Scientist: What surface of the target does the binder cover?

Colleague: A largely hydrophobic one on a Miraculin-like protein from Salicaceae, formed by a helix near the N-terminus and a neighboring patch of strands and loops. All structures and outcomes here are computed predictions, with no binding measurements behind them.

Scientist: The target sequence is MRIPKLTFSFLLFALTAISFQGAIDAQGPKDAVVDSDDNEVLLGLDYYIAITSPFDGMSLAMEASCPPPVVHRNNLSLLPIKFSSVVDSNDNVVREDTSLNLEFNVELNNSDCNVPAVWKVEFNASMKQWLVMIGGDRSHNRFQIAKACPYRKYFYQLRYCPVLGSIQFPCVTVRSLFKNRLNYMALNGDPIAVVLGQLVSST

The starting design, an 80-residue minibinder, is GRRYDSFDDFKDAMYERAEEILEARGASEEARHVVLINLDRALKFMAENGPDELEALYQSDDVDDDMDDQAEIFIDALLA

Here is the predicted structure of the unmutated complex.
């Protein structure tokens, strides 16, 4: 009679430990996400997402690849973002810990890279990193916005939430990975917090 | 068996084994994302919370012999 090899699974042990931490975060009524003027963030409107200053915000590194990765830059190439959801709601408010799409409001004039400006996460083989890219699908709703700090209003984290069928797996915080003189939005790197600002119509 | 000189080499090898299994099963893109992102989270947790234990693990002579089993068990648990 052969006794099966008793194999300790170090990967499952580690994932179980992480899952206990993640389960604590799933709870409660969903607060509205607010911008820096204390207004509720609304689906379908343009916002800037800023990091360390109003000039350090989301952009695309068209020079890096197609589809281009989402980066943050401290310059004038910041791009407006709108939020959407496939689930209709009564009030069109972006809410914390709800699944959303992010999409740059931009027209890509590069004929070599005609992809939807919808955010997604993909593995970049040359960097060996999970990056936030464009070229996603509006039907997927894989992102969430969560409070970055329980004591600081207006500071949020972006999170990516893997889904298989109807099951949402624990979310991973989007971070800043500095490499090759670019600040990639990625699933690894330095933690960041973001502030949302509505587009100002004065030019 | 094989041993690994660095965590990065070990991580790369775990990814390759998981990718091979997922491809052989015809896993959907969603299943690949769930498995591989959580594999990264598990390995990162081990590196942050038990770096000496992790180093002892991937520098052992027999770690490479167990990697397919570890990847199979992990994939089965996540996709069950």
């Amino acid at each position: 009679m052969r006794i099966p090899k008793l194999t300790f699974s170090f990967l499952l042990f580690a994932l179980t430990a992480i899952s206990f931490q993640g389960a604590i975060d799933a709870q409660g009524p969903k607060d509205a996400v607010v911008d820096s003027d204390d207004n509720e963030v609304l689906l379908g409107l343009d916002y800037y997402i800023a990091i360390t200053s109003p000039f350090d915000g989301m952009s695309l590194a068209m020079e890096a690849s197609c589809p281009p990765p989402v980066v943050h830059r401290n310059n004038l190439s910041l791009l407006p973002i709108k939020f959407s959801s496939v689930v209709d709601s009564n009030d069109n408010v972006v809410r914390e810990d709800t699944s959303l799409n992010l999409e740059f409001n931009v027209e890509l004039n590069n004929s070599d890279c005609n992809v939807p400006a919808v955010w997604k996460v993909e593995f970049n083989a040359s960097m060996k990193q999970w990056l936030v890219m464009i070229g996603g699908d509006r039907s997927h709703n894989r992102f969430q916005i969560a409070k970055a700090c329980p004591y600081r209003k207006y500071f949020y984290q972006l999170r990516y939430c893997p889904v298989l069928g109807s099951i949402q797996f624990p979310c991973v915080t989007v971070r800043s990975l500095f490499k090759n003189r670019l600040n990639y939005m990625a699933l690894n790197g330095d933690p960041i917090a973001v502030v949302l600002g509505q587009l100002v119509s004065s030019t | 068996g094989r041993r690994y000189d660095s965590f990065d080499d070990f991580k790369d090898a775990m990814y390759e084994r998981a990718e091979e299994i997922l491809e052989a099963r015809g896993a959907s893109e969603e299943a690949r994302h769930v498995v591989l992102i959580n594999l990264d989270r598990a390995l990162k947790f081990m590196a942050e919370n038990g770096p000496d234990e992790l180093e002892a693990l991937y520098q052992s002579d027999d770690v490479d012999d167990d990697m397919d089993d570890q990847a199979e068990i992990f994939i089965d648990a996540l996709l069950a």

The first step is F45Y, in the binder's second helix. What happens?

Colleague: Binder F45 rests against A14, A17 and I18 on the target helix. The mutant is predicted to bind better and becomes the reference, the best design so far, on which the next mutation is made. Y45 touches the same residues, so the contacts don't explain the gain, though the hydroxyl may suit a partly exposed site.

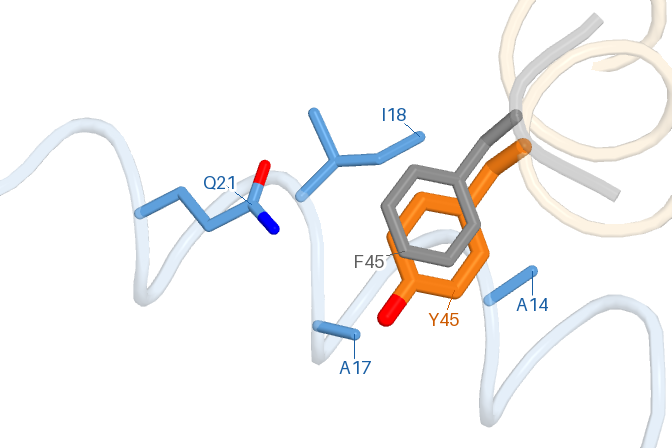
F45Y beside target A14, A17, I18 and Q21, with the old side chain gray, the new one orange and target residues blue. Throughout, dashed lines are the polar contacts of just the one model drawn; the discussion ignores those that don't recur across predictions.

Scientist: What about R41F, one turn back?

Colleague: Binder R41 touches target I18 and hydrogen-bonds to the backbone of P170. With phenylalanine, the design is expected to be a weaker binder, so arginine stays. F41 meets only V172, and despite new contacts elsewhere, a rigid ring may fit here less easily than a flexible chain.

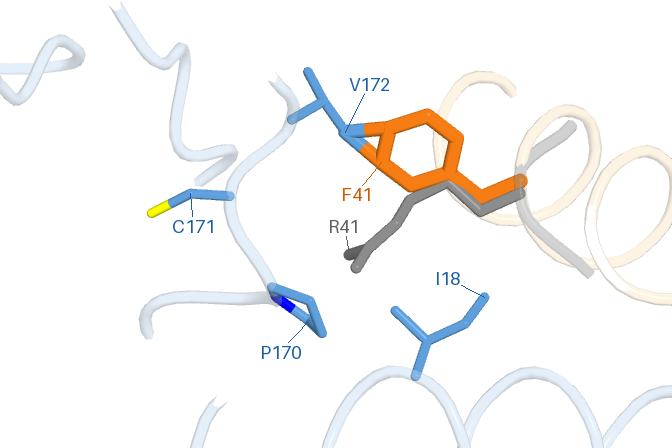
R41F with target I18, P170, C171 and V172.

Scientist: And I37L?

Colleague: Binder I37, also in the second helix, nestles among target W130, Y160, P162 and L187. Leucine is expected to enhance affinity and joins the reference. It keeps those partners, while binder E30 and V34 reach target L164, D40 reaches W130, and V34 leaves P162. Moving the side chain's branch point probably lets the helix settle more snugly.

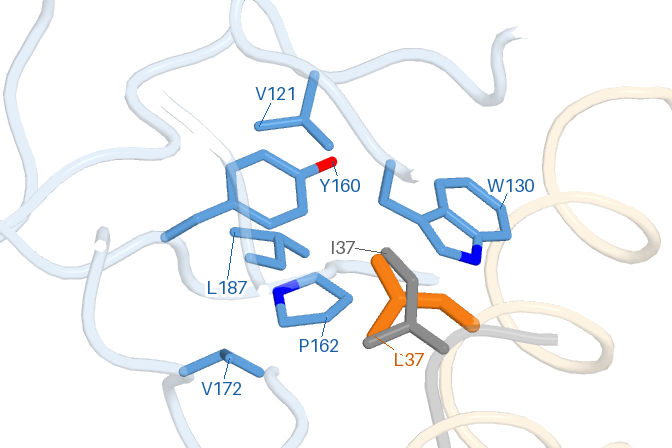
I37L among target V121, W130, Y160, P162, V172 and L187.

Scientist: Suppose that position becomes alanine, L37A.

Colleague: L37 occupies that same hydrophobic pocket. The mutant is predicted to bind far worse, and we keep leucine. No reliable bound arrangement emerges, presumably because a methyl group leaves the pocket mostly empty.

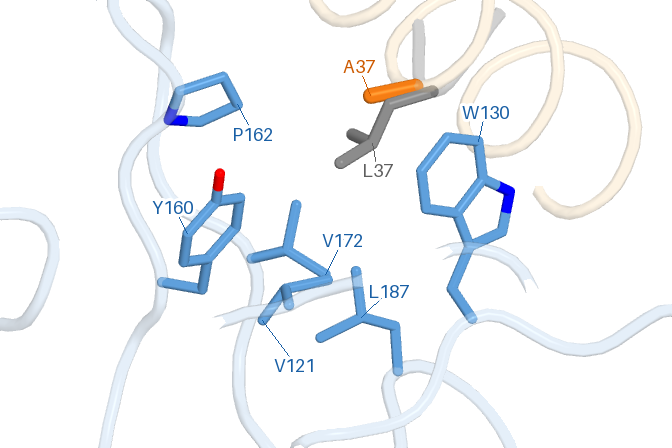
L37A, overlaid on the earlier design's pose, with target W130, Y160, P162 and L187.

Scientist: How does Y15F fare, in the first helix?

Colleague: Binder Y15 leans on target F123. Predicted affinity is about the same, so the reference stands. F15 has no persistent target contact, which suggests this ring contributes little.

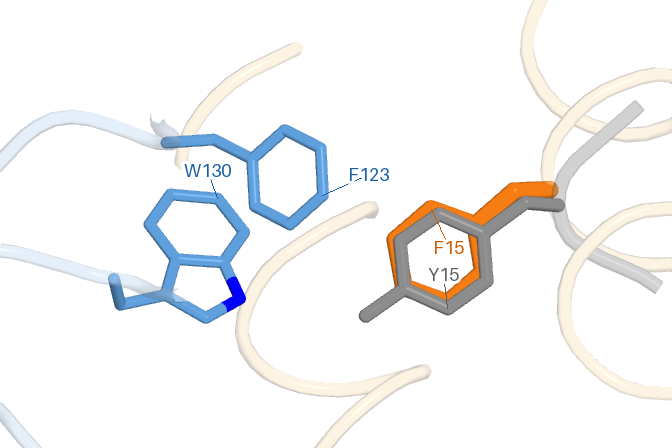
Y15F near target F123 and W130.

Scientist: And next door, M14Q?

Colleague: Binder M14 only grazes target L11. Glutamine is expected to reduce affinity sharply and is dropped. The model cannot place this binder with confidence. So faint a contact hardly explains that; perhaps methionine supports the binder's own core, where a polar amide would be costly.

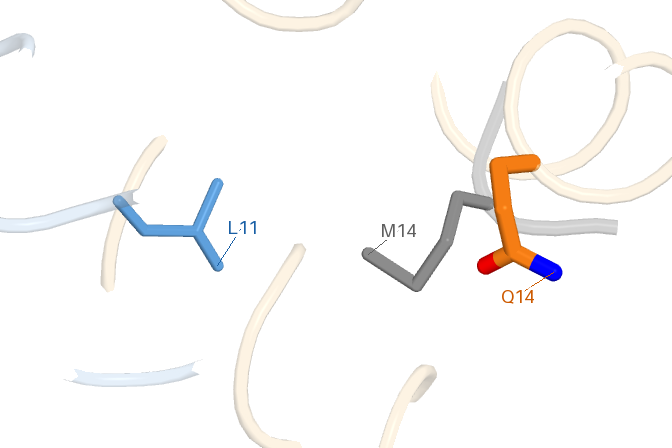
M14Q near target L11.

Scientist: Back in the second helix, what does V34Y do?

Colleague: Binder V34 sits against L164 and F169 in a target loop. The variant is expected to be a much weaker binder, so valine remains. Its placement is uncertain, and the likely cause is a ring too large for the space.

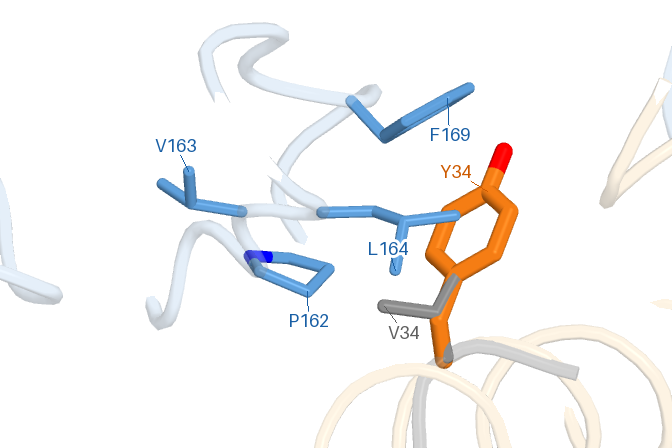
V34Y with target P162, V163, L164 and F169.

Scientist: What about R41L?

Colleague: In the current reference, binder R41 touches target I18, P170 and V172 and hydrogen-bonds to the backbone of P170 and C171. Leucine leaves predicted binding essentially unchanged and isn't adopted. L41 retains only V172, and binder V34 loses target L164. Those hydrogen bonds therefore seem dispensable, and phenylalanine's trouble was more likely its shape.

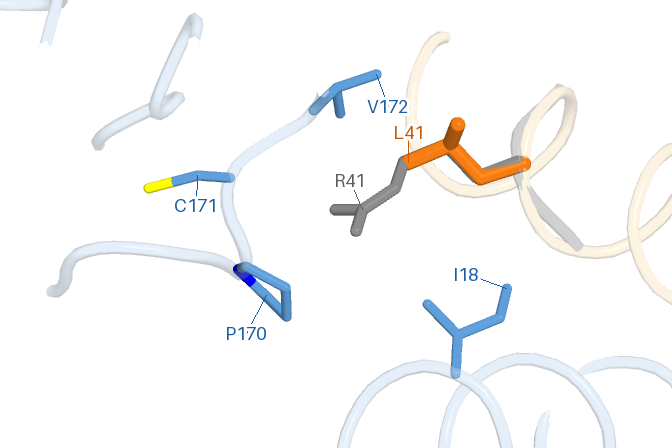
R41L with target I18, P170, C171 and V172.

Scientist: How about F10Y and L79T together?

Colleague: Binder F10, in the first helix, brushes the target's own F10, and binder L79, in the fourth, skims target L164. The pair makes no appreciable difference to expected affinity, and neither is kept. Y10 has no lasting contact, T79 still skims L164, and binder Q70 loses a hydrogen bond to target F10's backbone. Both positions look peripheral, though their effects could cancel.

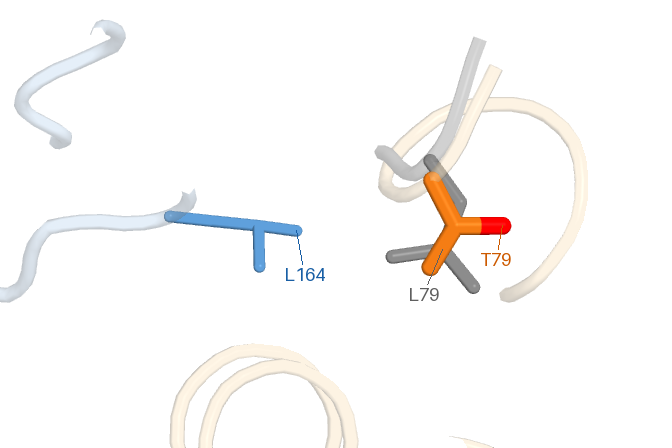
L79T near target L164.

Scientist: And the adjacent L78A?

Colleague: Binder L78 lies against target F169. The mutant is predicted to bind much worse, so leucine is retained. No dependable complex is modelled. Alanine probably uncovers F169 and may also loosen the packing between the binder's helices.

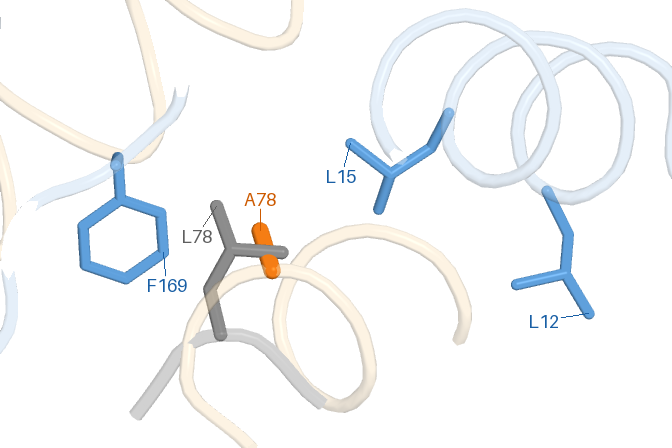
L78A with target L12, L15 and F169.

Scientist: What does Q70E do, earlier in that helix?

Colleague: Binder Q70 touches target S9 and F10, hydrogen-bonding to S9 and the backbone of F8 and F10. Glutamate is predicted to bind about equally well, and the reference stays. E70 preserves everything but the F8 bond, probably because it has a similar shape and can still accept hydrogen bonds.

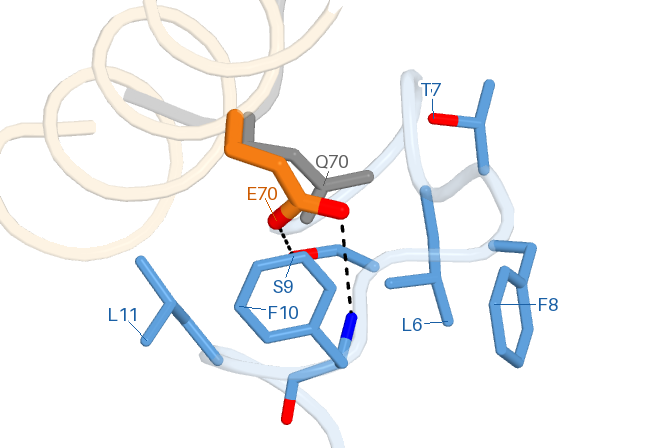
Q70E beside target residues L6 through L11.

Scientist: And L37G?

Colleague: Binder L37 still contacts target W130, Y160, P162 and L187. A large drop in affinity is expected, so leucine stays. As with alanine, no convincing pose appears. The pocket would be vacant, and glycine also tends to destabilize helices.

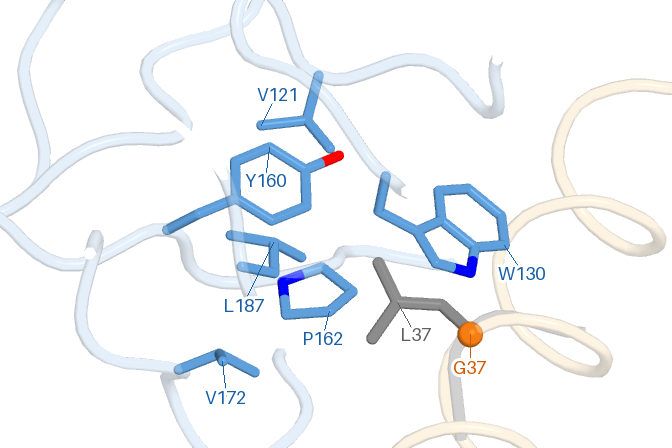
L37G, overlaid on the earlier design's pose, with target W130, Y160, P162 and L187.

Scientist: What about its neighbor, with L36F?

Colleague: Binder L36 rests on target W130. This design is expected to be a far weaker binder and is set aside. The prediction settles on no clear arrangement. Aromatic rings can stack well, but here phenylalanine may crowd the tryptophan or the binder itself.

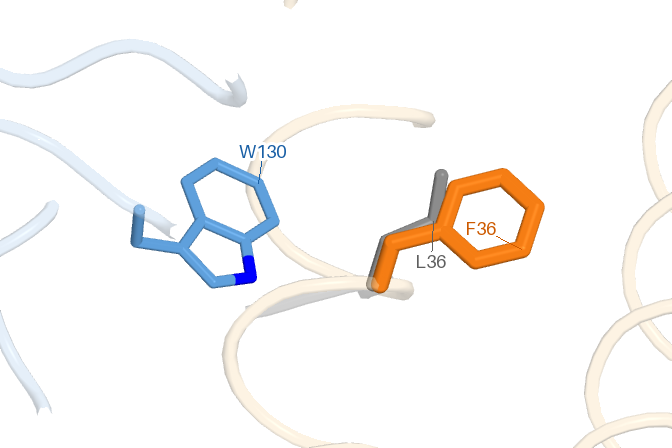
L36F beside target W130.

Scientist: What happens with Y15R and N38L in one step?

Colleague: Binder Y15 touches target F123, and binder N38 touches target L15. Together the mutations are predicted to bind better, and both enter the reference. R15 still meets F123, while L38 contacts target L15 and F169. Binder R41 gives up I18 and P170, including the P170 hydrogen bond. Replacing an amide with leucine plausibly suits this greasy spot, but neither mutation appears alone, so the credit can't be assigned.

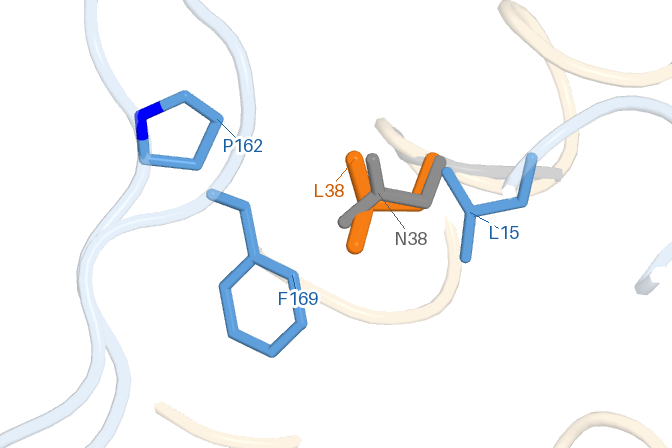
N38L with target L15, P162 and F169.

Scientist: And K44E, in the second helix?

Colleague: Binder K44 hydrogen-bonds to target N188 and sits near R175, another positive charge. Glutamate is expected to enhance affinity and is carried forward. E44 touches N188, and binder D40 now hydrogen-bonds to it. Nonpolar contacts shuffle too, with binder A31 gaining target L164 and L38 gaining P162, while V34 loses L164, L37 loses P162 and A42 loses L11. E44 forms no salt bridge with R175, so relief of repulsion is the likelier explanation.

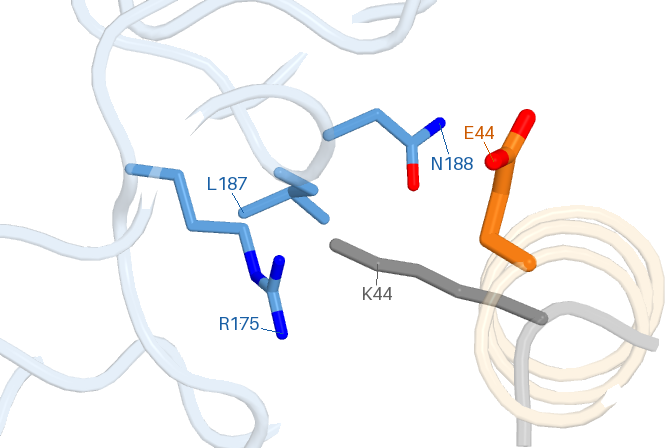
K44E with target R175, L187 and N188.

Scientist: Which design comes out best overall?

Colleague: The one combining Y15R, I37L, N38L, K44E and F45Y. It has a confidently modelled interface and is predicted to bind far better than the start.

Its sequence is GRRYDSFDDFKDAMRERAEEILEARGASEEARHVVLLLLDRALEYMAENGPDELEALYQSDDVDDDMDDQAEIFIDALLA

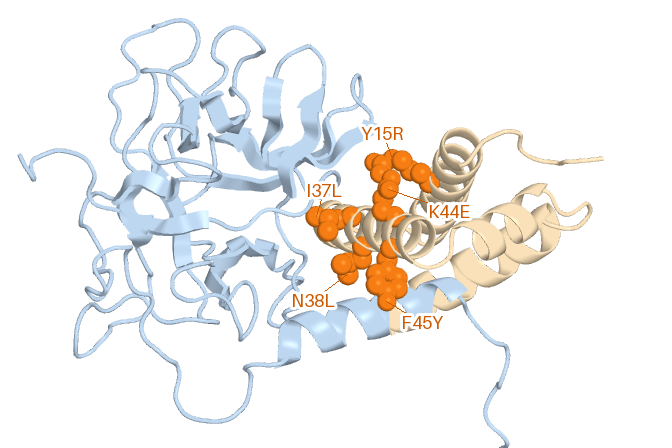
The final complex, with the target pale blue, the binder pale orange and side chains that differ from the start as orange spheres.

Scientist: So what does this target want from a binder?

Colleague: The predictions favor closely fitted hydrophobic side chains, chiefly along the second helix. That means leucine at binder position 37 for the pocket by target W130, Y160 and L187, leucine at 36 against W130, and valine at 34 and leucine at 78 against F169. Tyrosine at 45 suits the target helix, and glutamate at 44 suits the area near R175. Leucine at 38 is favored in combination with arginine at 15, while position 70 accepts glutamine or glutamate.

They argue against shrinking binder positions 37 or 78, putting aromatic rings at 34, 36 or 41, replacing M14 with a polar residue like glutamine, and leaving lysine at 44 beside target R175.